Student: One histidine stands out on this target, in a loop with a glutamate right behind it. The target is a HicA-family addiction module toxin from an Omnitrophica bacterium, and the binder is a 94-residue minibinder. What would a binder need to hold that surface?

Target sequence: MPPRKPPVLSGRALVKALESLGYQQVSQRGSHVKLKRRYHEGEHTLVVPLHKELDKGTLGSIINRLKKYIPEETILEALQRHK

Starting binder sequence: MLSKEGEKVLEKHLKKAFRAFKKKPQKYVKLEFDIVSIFYNAFKKGLIKEEDLEDVLELTGKLLEKYTGRKAKGSLKVFRSIYRYVLKKAKKEQ

Structure prediction before any mutation:
Amino acid sequence: MPPRKPPVLSGRALVKALESLGYQQVSQRGSHVKLKRRYHEGEHTLVVPLHKELDKGTLGSIINRLKKYIPEETILEALQRHK
Amino acid sequence: MLSKEGEKVLEKHLKKAFRAFKKKPQKYVKLEFDIVSIFYNAFKKGLIKEEDLEDVLELTGKLLEKYTGRKAKGSLKVFRSIYRYVLKKAKKEQ
């Protein structure tokens, strides 16, 4: 099966999805929010642009980084839940 | 090699964790912590050992598929990371 397509969503929706996956907002600089989550042997940091509609390349890049820590199906479900 | 006793204890606790996750998939972070606790307690009781890694991952993946309907493939990396973390933590605390 080919990978499922990520949904179209806003930066705010992505932030909410990330919070449901254990990320916490730690700072905001202009239109960009920094989030962190502690994993078993480390910490992962993401920066999310708060655009009304995230560019597909940006969203795909963030999803690829998340896949190192969270199963893809779980990531996509959270995105769908918060779009 | 994973013992029969270890297998039974892991099945009991992992079944509960996966059934709860099936009911509330948005609680993924809780599932992660449940699995950490299950593996750690099993190590502490001597029910699983470092060399049991592949047997434990195979069992955990099978139970995930059985009780949630999800394919285990994307989750095995996470389970391996948890197992290795828990082993390291248990050794450090001894």
């Amino acid at each position: 099966m080919p990978p499922r397509k990520p949904p179209v969503l806003s930066g705010r929706a992505l932030v909410k999805a990330l919070e449901s996956l254990g990320y916490q907002q730690v700072s905001q600089r202009g239109s960009h929010v920094k989030l962190k989550r502690r994993y078993h042997e480390g910490e992962h940091t993401l920066v999310v642009p708060l655009h009304k509609e995230l560019d597909k390349g940006t969203l795909g890049s963030i999803i690829n980084r998340l896949k190192k820590y969270i199963p893809e199906e779980t990531i996509l479900e959270a995105l769908q839940r918060h779009k | 090699m994973l013992s029969k006793e270890g297998e039974k204890v892991l099945e009991k606790h992992l079944k509960k964790a996966f059934r709860a996750f099936k009911k509330k998939p948005q609680k993924y972070v809780k599932l992660e912590f449940d699995i950490v606790s299950i593996f750690y307690n099993a190590f502490k009781k001597g029910l699983i050992k470092e060399e049991d890694l592949e047997d434990v991952l195979e069992l955990t993946g099978k139970l995930l598929e059985k009780y949630t309907g999800r394919k285990a493939k994307g989750s095995l990396k996470v389970f391996r990371s948890i197992y290795r973390y828990v082993l390291k933590k248990a050794k450090k605390e001894q």

Tutor: The histidine is the target's H40, followed by E41. Near them lie the loop residues I70 and P71, then a helix carrying E73, T74, E77 and R81. The starting binder faces this surface with its helices 2 and 4 and two loops. Structures and binding outcomes here are all computed predictions; none has been measured.

Student: Then start with the binder's P25, in the loop before helix 2. It only grazes the target's E77. Tell me whether P25F affects how the binder binds.

Tutor: It is predicted to: binding weakens by a large margin. The model finds no clear placement for the variant, so there are no new contacts to read. Phenylalanine is much bulkier than proline, and that may not suit this spot. The parent sequence stays as it was.

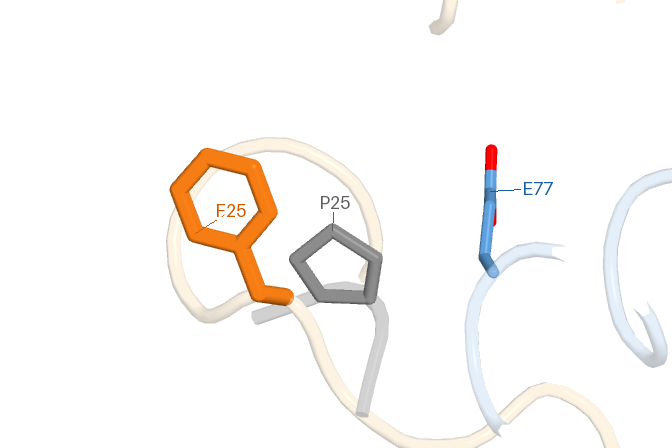
Close-up of P25F beside the target's E77, with the old side chain gray, the new one orange and the target blue, the variant laid onto the earlier pose. The close-ups each come from a single predicted structure, whose polar contacts are dashed; some don't hold up in repeat predictions, and the text doesn't count them.

Student: Now two edits on helix 4, V78L + R84M. V78 packs against the target's P71, and R84 lightly meets E41. Is that variant a tighter or a looser binder than the parent sequence?

Tutor: Looser, and by a lot, according to the prediction. Again the modelled complex is too uncertain to show what the new residues touch. R84M removes a positive charge near an acidic residue, which may hurt, but the two edits came together and neither can be blamed alone. The parent sequence is unchanged.

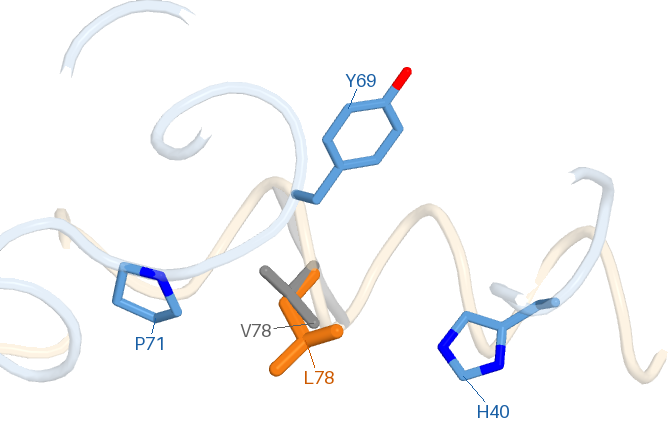
Close-up of V78L near the target's H40, Y69 and P71, the variant laid onto the earlier pose.

Student: What about V36S + I82Q? V36, on helix 2, just brushes the target's H40, while I82, on helix 4, packs on it. Good idea or bad idea?

Tutor: Good idea: predicted affinity rises, and this variant becomes the parent sequence. Oddly, the contacts look thinner. S36 still only brushes H40, Q82 now does no more than that, and V78 loses its packing on P71. The contacts don't explain the gain, and the two edits can't be separated.

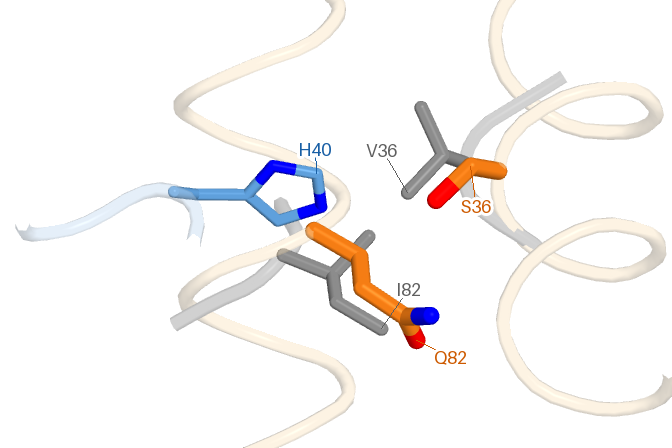
Close-up of V36S and I82Q around the target's H40.

Student: Next to that, Y85 on helix 4 also packs on the target's H40. Does Y85F tend to improve or spoil binding?

Tutor: It tends to spoil it, with a large predicted loss. Yet F85 still packs on H40, and V78 even regains P71. The edit removes only a hydroxyl, and the listed contacts give no reason for so big a drop. The parent sequence keeps Y85.

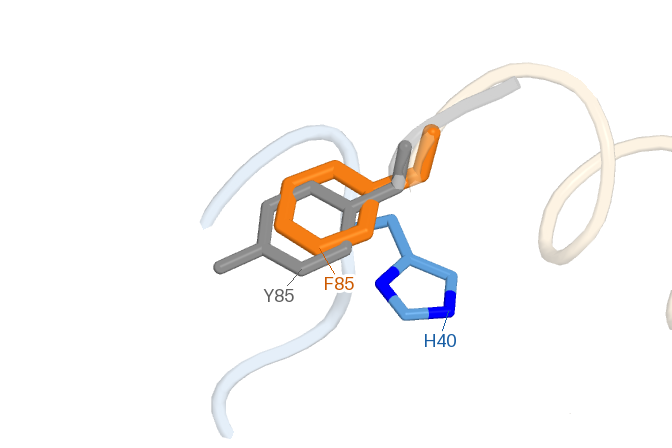
Close-up of Y85F against the target's H40.

Student: Back to P25, which in the current parent lightly touches both E77 and R81 of the target. Is P25L bad news?

Tutor: Yes, predicted binding suffers badly. No dependable pose emerges for L25. Proline's ring stiffens the backbone and leucine's side chain does not, so the loop may be losing some of its shape. The parent sequence carries on without this edit.

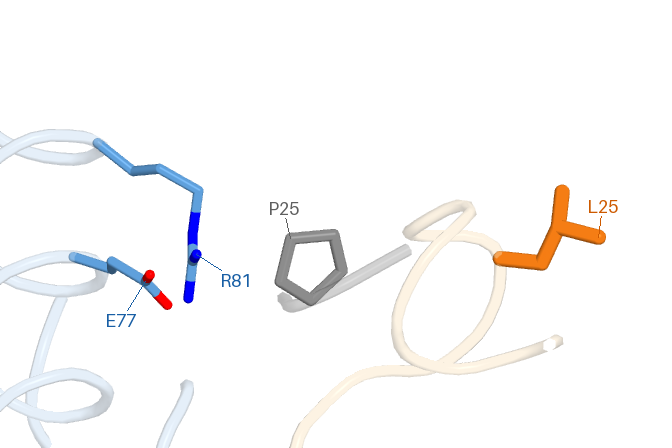
Close-up of P25L beside the target's E77 and R81, the variant laid onto the earlier pose.

Student: Consider R19K + S81P. R19, on helix 1, has no lasting contact with the target; S81, on helix 4, hydrogen-bonds to E41. What's the likely effect?

Tutor: Likely a large loss in binding, on the model's account, with the variant's position left unresolved. Proline has no hydroxyl to offer E41, and it tends to disrupt a helix, so S81P is the easier edit to suspect. Still, nothing here tests it apart from R19K. The parent sequence holds.

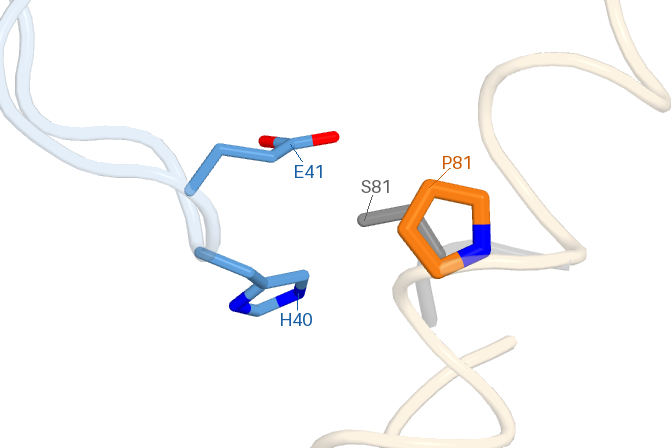
Close-up of S81P near the target's H40 and E41, the variant laid onto the earlier pose.

Student: Now P25I + E32D. P25 has its light touches on E77 and R81, and E32, on helix 2, forms a salt bridge with the target's R37. Does the pair affect binding?

Tutor: It is expected to: binding weakens greatly, and no trustworthy contacts can be read for either new residue. Aspartate keeps the negative charge but is shorter, so it may reach R37 less well. P25 has already proved sensitive, though, so the loss can't be pinned on E32D. Neither edit is carried forward.

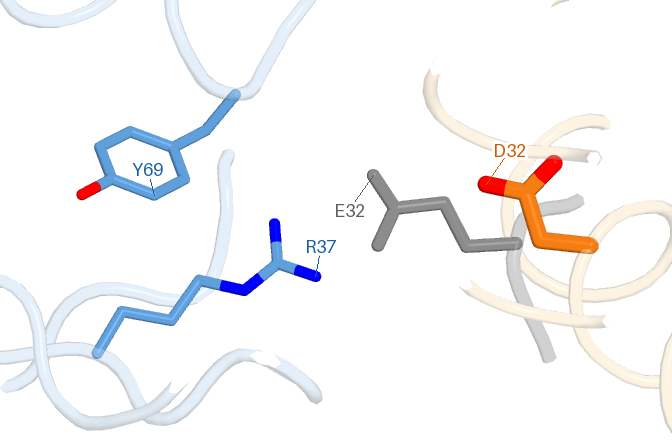
Close-up of E32D near the target's R37 and Y69, the variant laid onto the earlier pose.

Student: P25F was first tried on the starting design. On the present parent, where P25 touches E77 and R81, is it tighter or looser?

Tutor: Looser again, with a large predicted drop and no settled pose. The changed background doesn't rescue it. Phenylalanine, leucine and isoleucine are all bulkier than proline and lack its backbone ring, which may be why none has worked here, though isoleucine came with a second edit. P25 stays in the parent sequence.

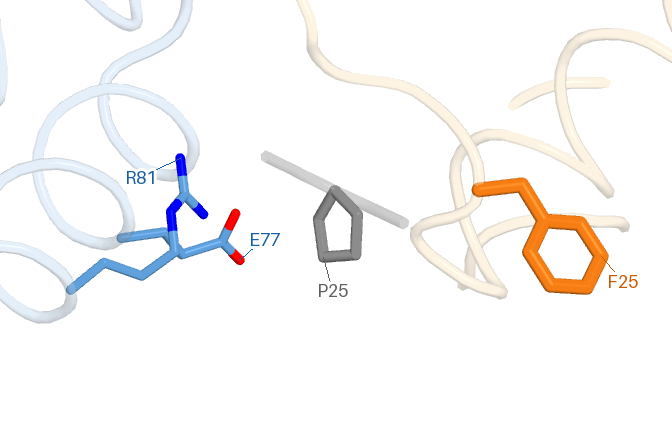
Close-up of P25F beside the target's E77 and R81 in the newer parent, the variant laid onto the earlier pose.

Student: Y28, on helix 2, packs across the target's I70, P71 and T74. Y28V: good idea or bad idea?

Tutor: Bad idea; predicted binding drops sharply. The modelling gives no firm position for V28. Valine is greasy but small and has no aromatic ring, so it probably can't cover the surface that tyrosine does. The parent sequence keeps Y28.

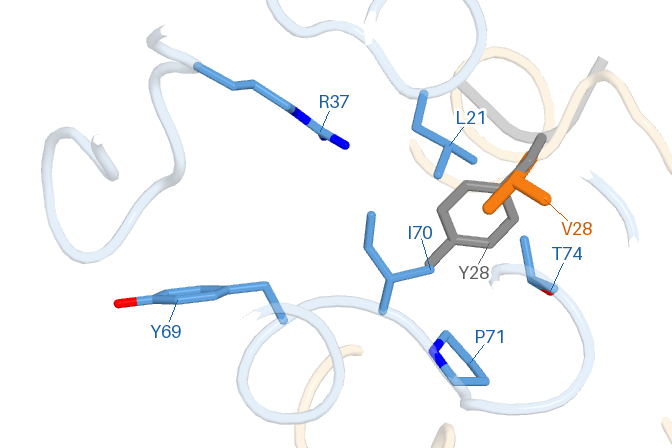
Close-up of Y28V among the target's L21, R37, Y69, I70, P71 and T74, the variant laid onto the earlier pose.

Student: R70 lies in the loop before helix 4. It packs on the target's E73 and makes a salt bridge with E77. Would R70E improve or spoil binding?

Tutor: It tends to spoil it, and the predicted loss is large. The interface can't be modelled with any certainty. The likely reason is charge: a glutamate here would face two acidic residues and repel them, where arginine attracts them. R70 remains in the parent sequence.

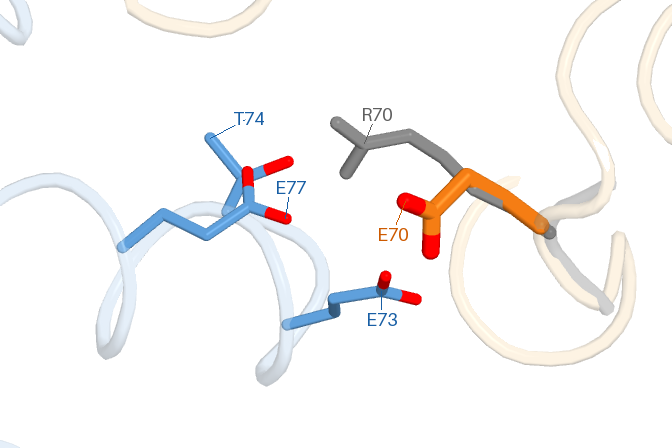
Close-up of R70E near the target's E73, T74 and E77, the variant laid onto the earlier pose.

Student: Y28 again, with the same packing on I70, P71 and T74, but now a polar replacement. Is Y28N bad news?

Tutor: Yes, binding is predicted to suffer heavily, and N28 has no reliable placement. Asparagine is smaller than tyrosine and has no ring to lay against the proline and isoleucine. The parent sequence is still the one with Y28.

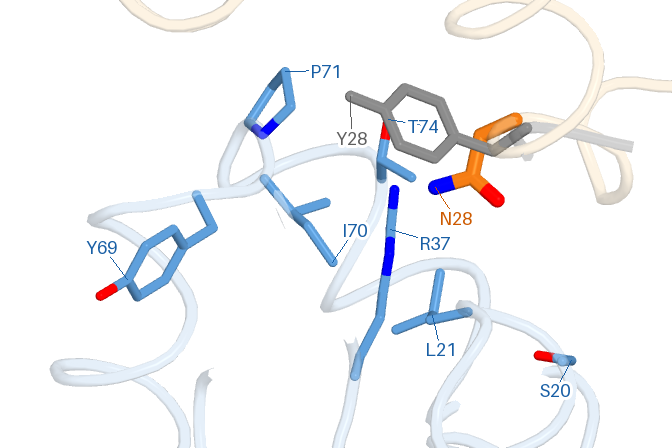
Close-up of Y28N among the target's S20, L21, R37, Y69, I70, P71 and T74, the variant laid onto the earlier pose.

Student: S75, near the start of helix 4, makes only a slight contact with the target's P71. What's the likely effect of S75W?

Tutor: Likely a large gain in binding, by prediction, and this variant becomes the parent sequence. W75 packs on P71 and hydrogen-bonds to E73, and V78 packs on P71 once more. A broad aromatic side chain suits a proline surface, and tryptophan's ring nitrogen adds a polar partner for the glutamate.

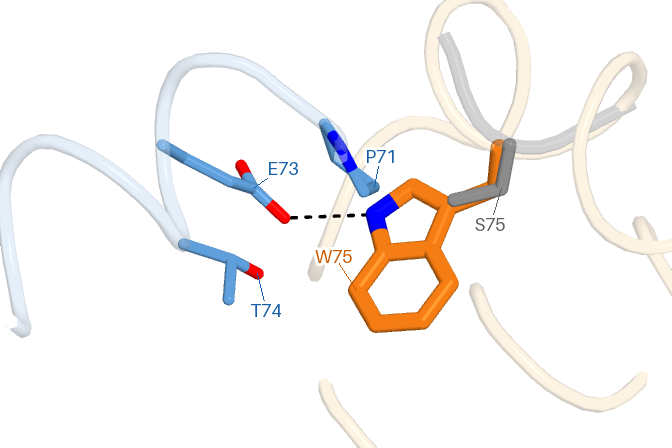
Close-up of S75W near the target's P71, E73 and T74.

Student: With W75 in place, does Y85F affect binding? Y85 still packs on the target's H40.

Tutor: It doesn't appear to; predicted affinity is about the same. F85 packs on H40 as tyrosine does, so the ring seems to be enough in this background. The same edit was predicted to be costly before W75 arrived, and the contacts don't show why the two cases differ. The parent sequence retains Y85.

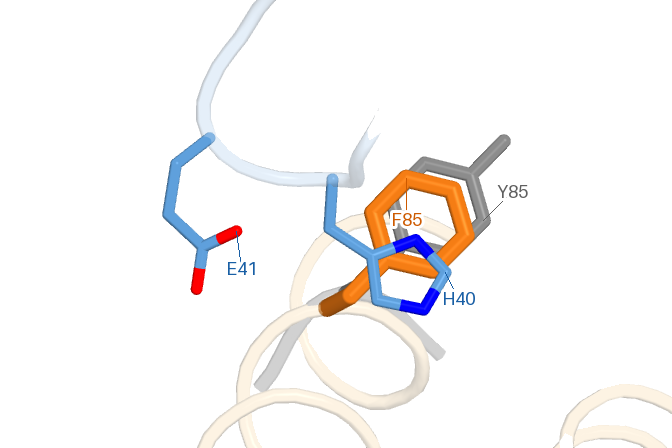
Close-up of Y85F near the target's H40 and E41, in the parent carrying W75.

Student: Then Y28D + K88R. Y28 packs on I70, P71 and T74 as before, and K88, on helix 4, has no steady contact with the target. Tighter or looser than the parent?

Tutor: Looser, by a wide predicted margin, and neither new residue can be placed with confidence. Aspartate is small, charged and ringless, a poor match for a greasy patch. K88R keeps its positive charge and looks the milder edit, but it isn't tested alone. Both are left out of the parent sequence.

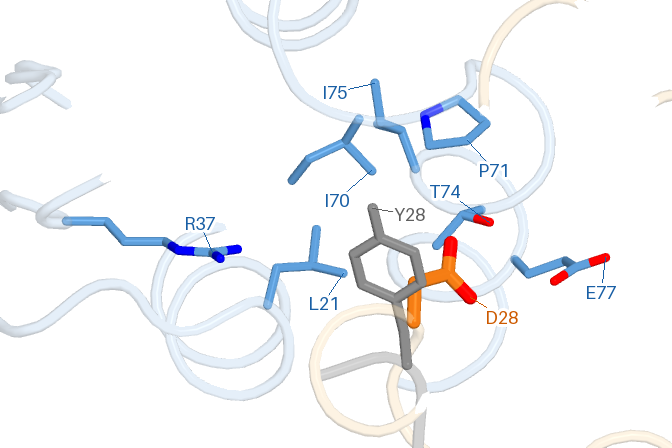
Close-up of Y28D among the target's L21, R37, I70, P71, T74, I75 and E77, the variant laid onto the earlier pose.

Student: I35 sits on helix 2 and has no steady contact with the target at all. Is I35L a good idea or a bad one?

Tutor: Good idea: affinity is predicted to rise, and the variant becomes the parent sequence. L35 doesn't touch the target either, but Q82 now hydrogen-bonds to H40. Any benefit is therefore probably indirect, perhaps through a small shift in how the binder packs, since leucine and isoleucine differ in shape rather than size.

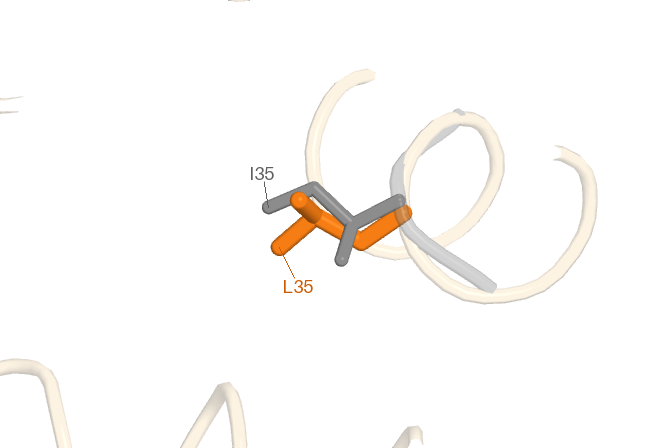
Close-up of I35L, with no target residue near enough to be drawn.

Student: Now W75F + Q82M. W75 packs on the target's P71 and hydrogen-bonds to E73; Q82 hydrogen-bonds to H40. Does the pair improve or spoil binding?

Tutor: It tends to spoil it, with a large predicted loss. F75 still packs on P71 and E73 but has no hydrogen bond, and M82 only skims H40. The side chain of K77 also lets go of the backbone of the target's K67. Both edits remove polar groups, which may be the cost, but their shares can't be told apart. The parent sequence keeps W75 and Q82.

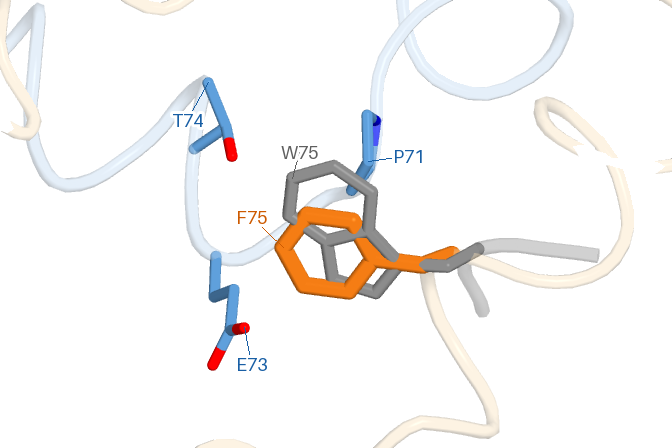
Close-up of W75F near the target's P71, E73 and T74.

Student: Q26, in the loop beside P25, packs on the target's R81, and V78 packs on P71. Is Q26D + V78M bad news?

Tutor: No, it's neutral news: binding is predicted to stay about level. D26 still packs on R81, where its negative charge should be welcome. M78 trades P71 for a faint touch on Y69, W75 adds packing on E73, and K77 again loses its bond to K67. Gains and losses may cancel, though the pair doesn't show what each edit does. The parent sequence is unchanged.

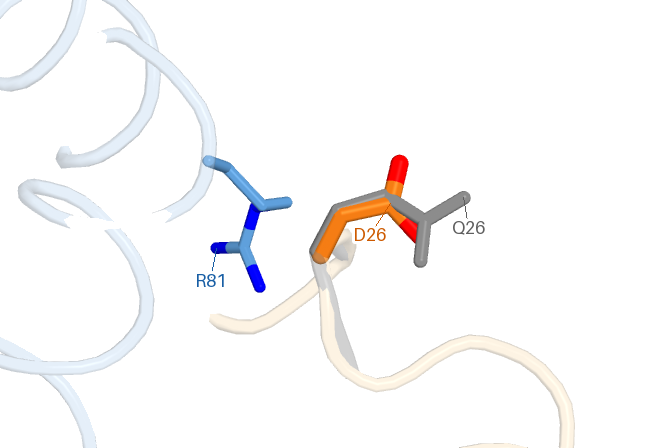
Close-up of Q26D beside the target's R81.

Student: If Y28 needs grease, leucine is larger than valine. From tyrosine's packing on I70, P71 and T74, what's the likely effect of Y28L?

Tutor: Likely a large loss in binding, as modelled. This time the contacts are readable: L28 packs on I70 and T74 but not on P71, and the neighboring V29 loses its packing on L21. So grease alone doesn't seem sufficient; the missing aromatic ring is the likelier reason. Y28 stays in the parent sequence.

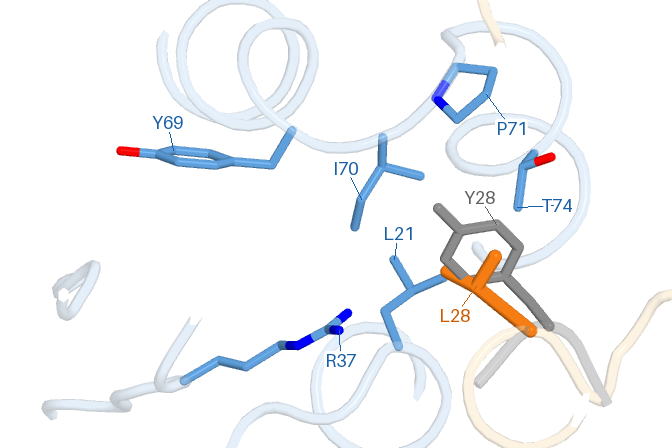
Close-up of Y28L among the target's L21, R37, Y69, I70, P71 and T74.

Student: And F21L + G74I? F21, on helix 1, lightly touches the target's T74, and G74, on helix 4, lightly touches P71. Does this pair affect binding?

Tutor: It is predicted to: binding weakens severely, without a pose worth interpreting. Isoleucine puts a bulky side chain where glycine had none, right beside W75, so crowding is possible. F21L also gives up a ring, and the two effects can't be separated. Neither edit enters the parent sequence.

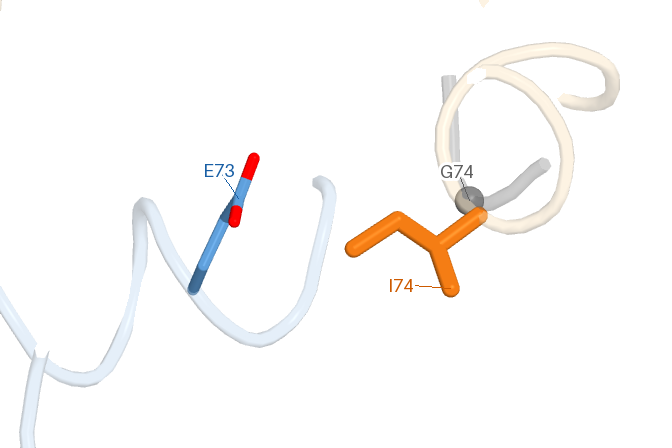
Close-up of G74I near the target's E73, the variant laid onto the earlier pose.

Student: So which design is the overall best, and how does it differ from the start?

Tutor: It is the variant that added I35L, which also carries V36S, I82Q and S75W. It is predicted to bind far better than the starting design, and its modelled interface is confident.

Final binder sequence: MLSKEGEKVLEKHLKKAFRAFKKKPQKYVKLEFDLSSIFYNAFKKGLIKEEDLEDVLELTGKLLEKYTGRKAKGWLKVFRSQYRYVLKKAKKEQ

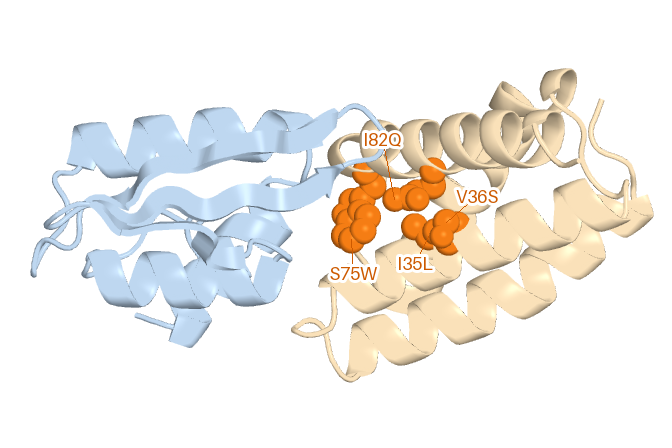
The whole final complex, target pale blue and binder pale orange, with the side chains that differ from the start shown as orange spheres.

Student: What does this target want from a binder, then?

Tutor: Above all, the predictions favor aromatic rings over the greasy patch around the target's P71. Position 28 wants tyrosine: valine, leucine and asparagine each fail there alone, and aspartate fails alongside another edit. Position 75 favors tryptophan over serine; phenylalanine looks weaker, but it was only tried together with Q82M.

Next comes charge. The target's E73 and E77 call for a positive residue at position 70, and reversing that charge is predicted to be very costly. E32 pairs with R37 in the same spirit, though its shortening to aspartate was never tested alone.

Around H40 and E41, the final model uses a ring at position 85 and polar side chains at 81 and 82. Phenylalanine can stand in for Y85 once W75 is present, but not before. Evidence for the polar pair is softer, because every edit there came with another.

As for what to avoid, keep P25: bulky greasy replacements are predicted to fail, even though proline itself hardly touches the target. Be wary of proline at 81 and of added bulk at 74, while remembering that neither was isolated. And don't judge an edit by its contacts alone, since I35L is predicted to help without touching the target at all.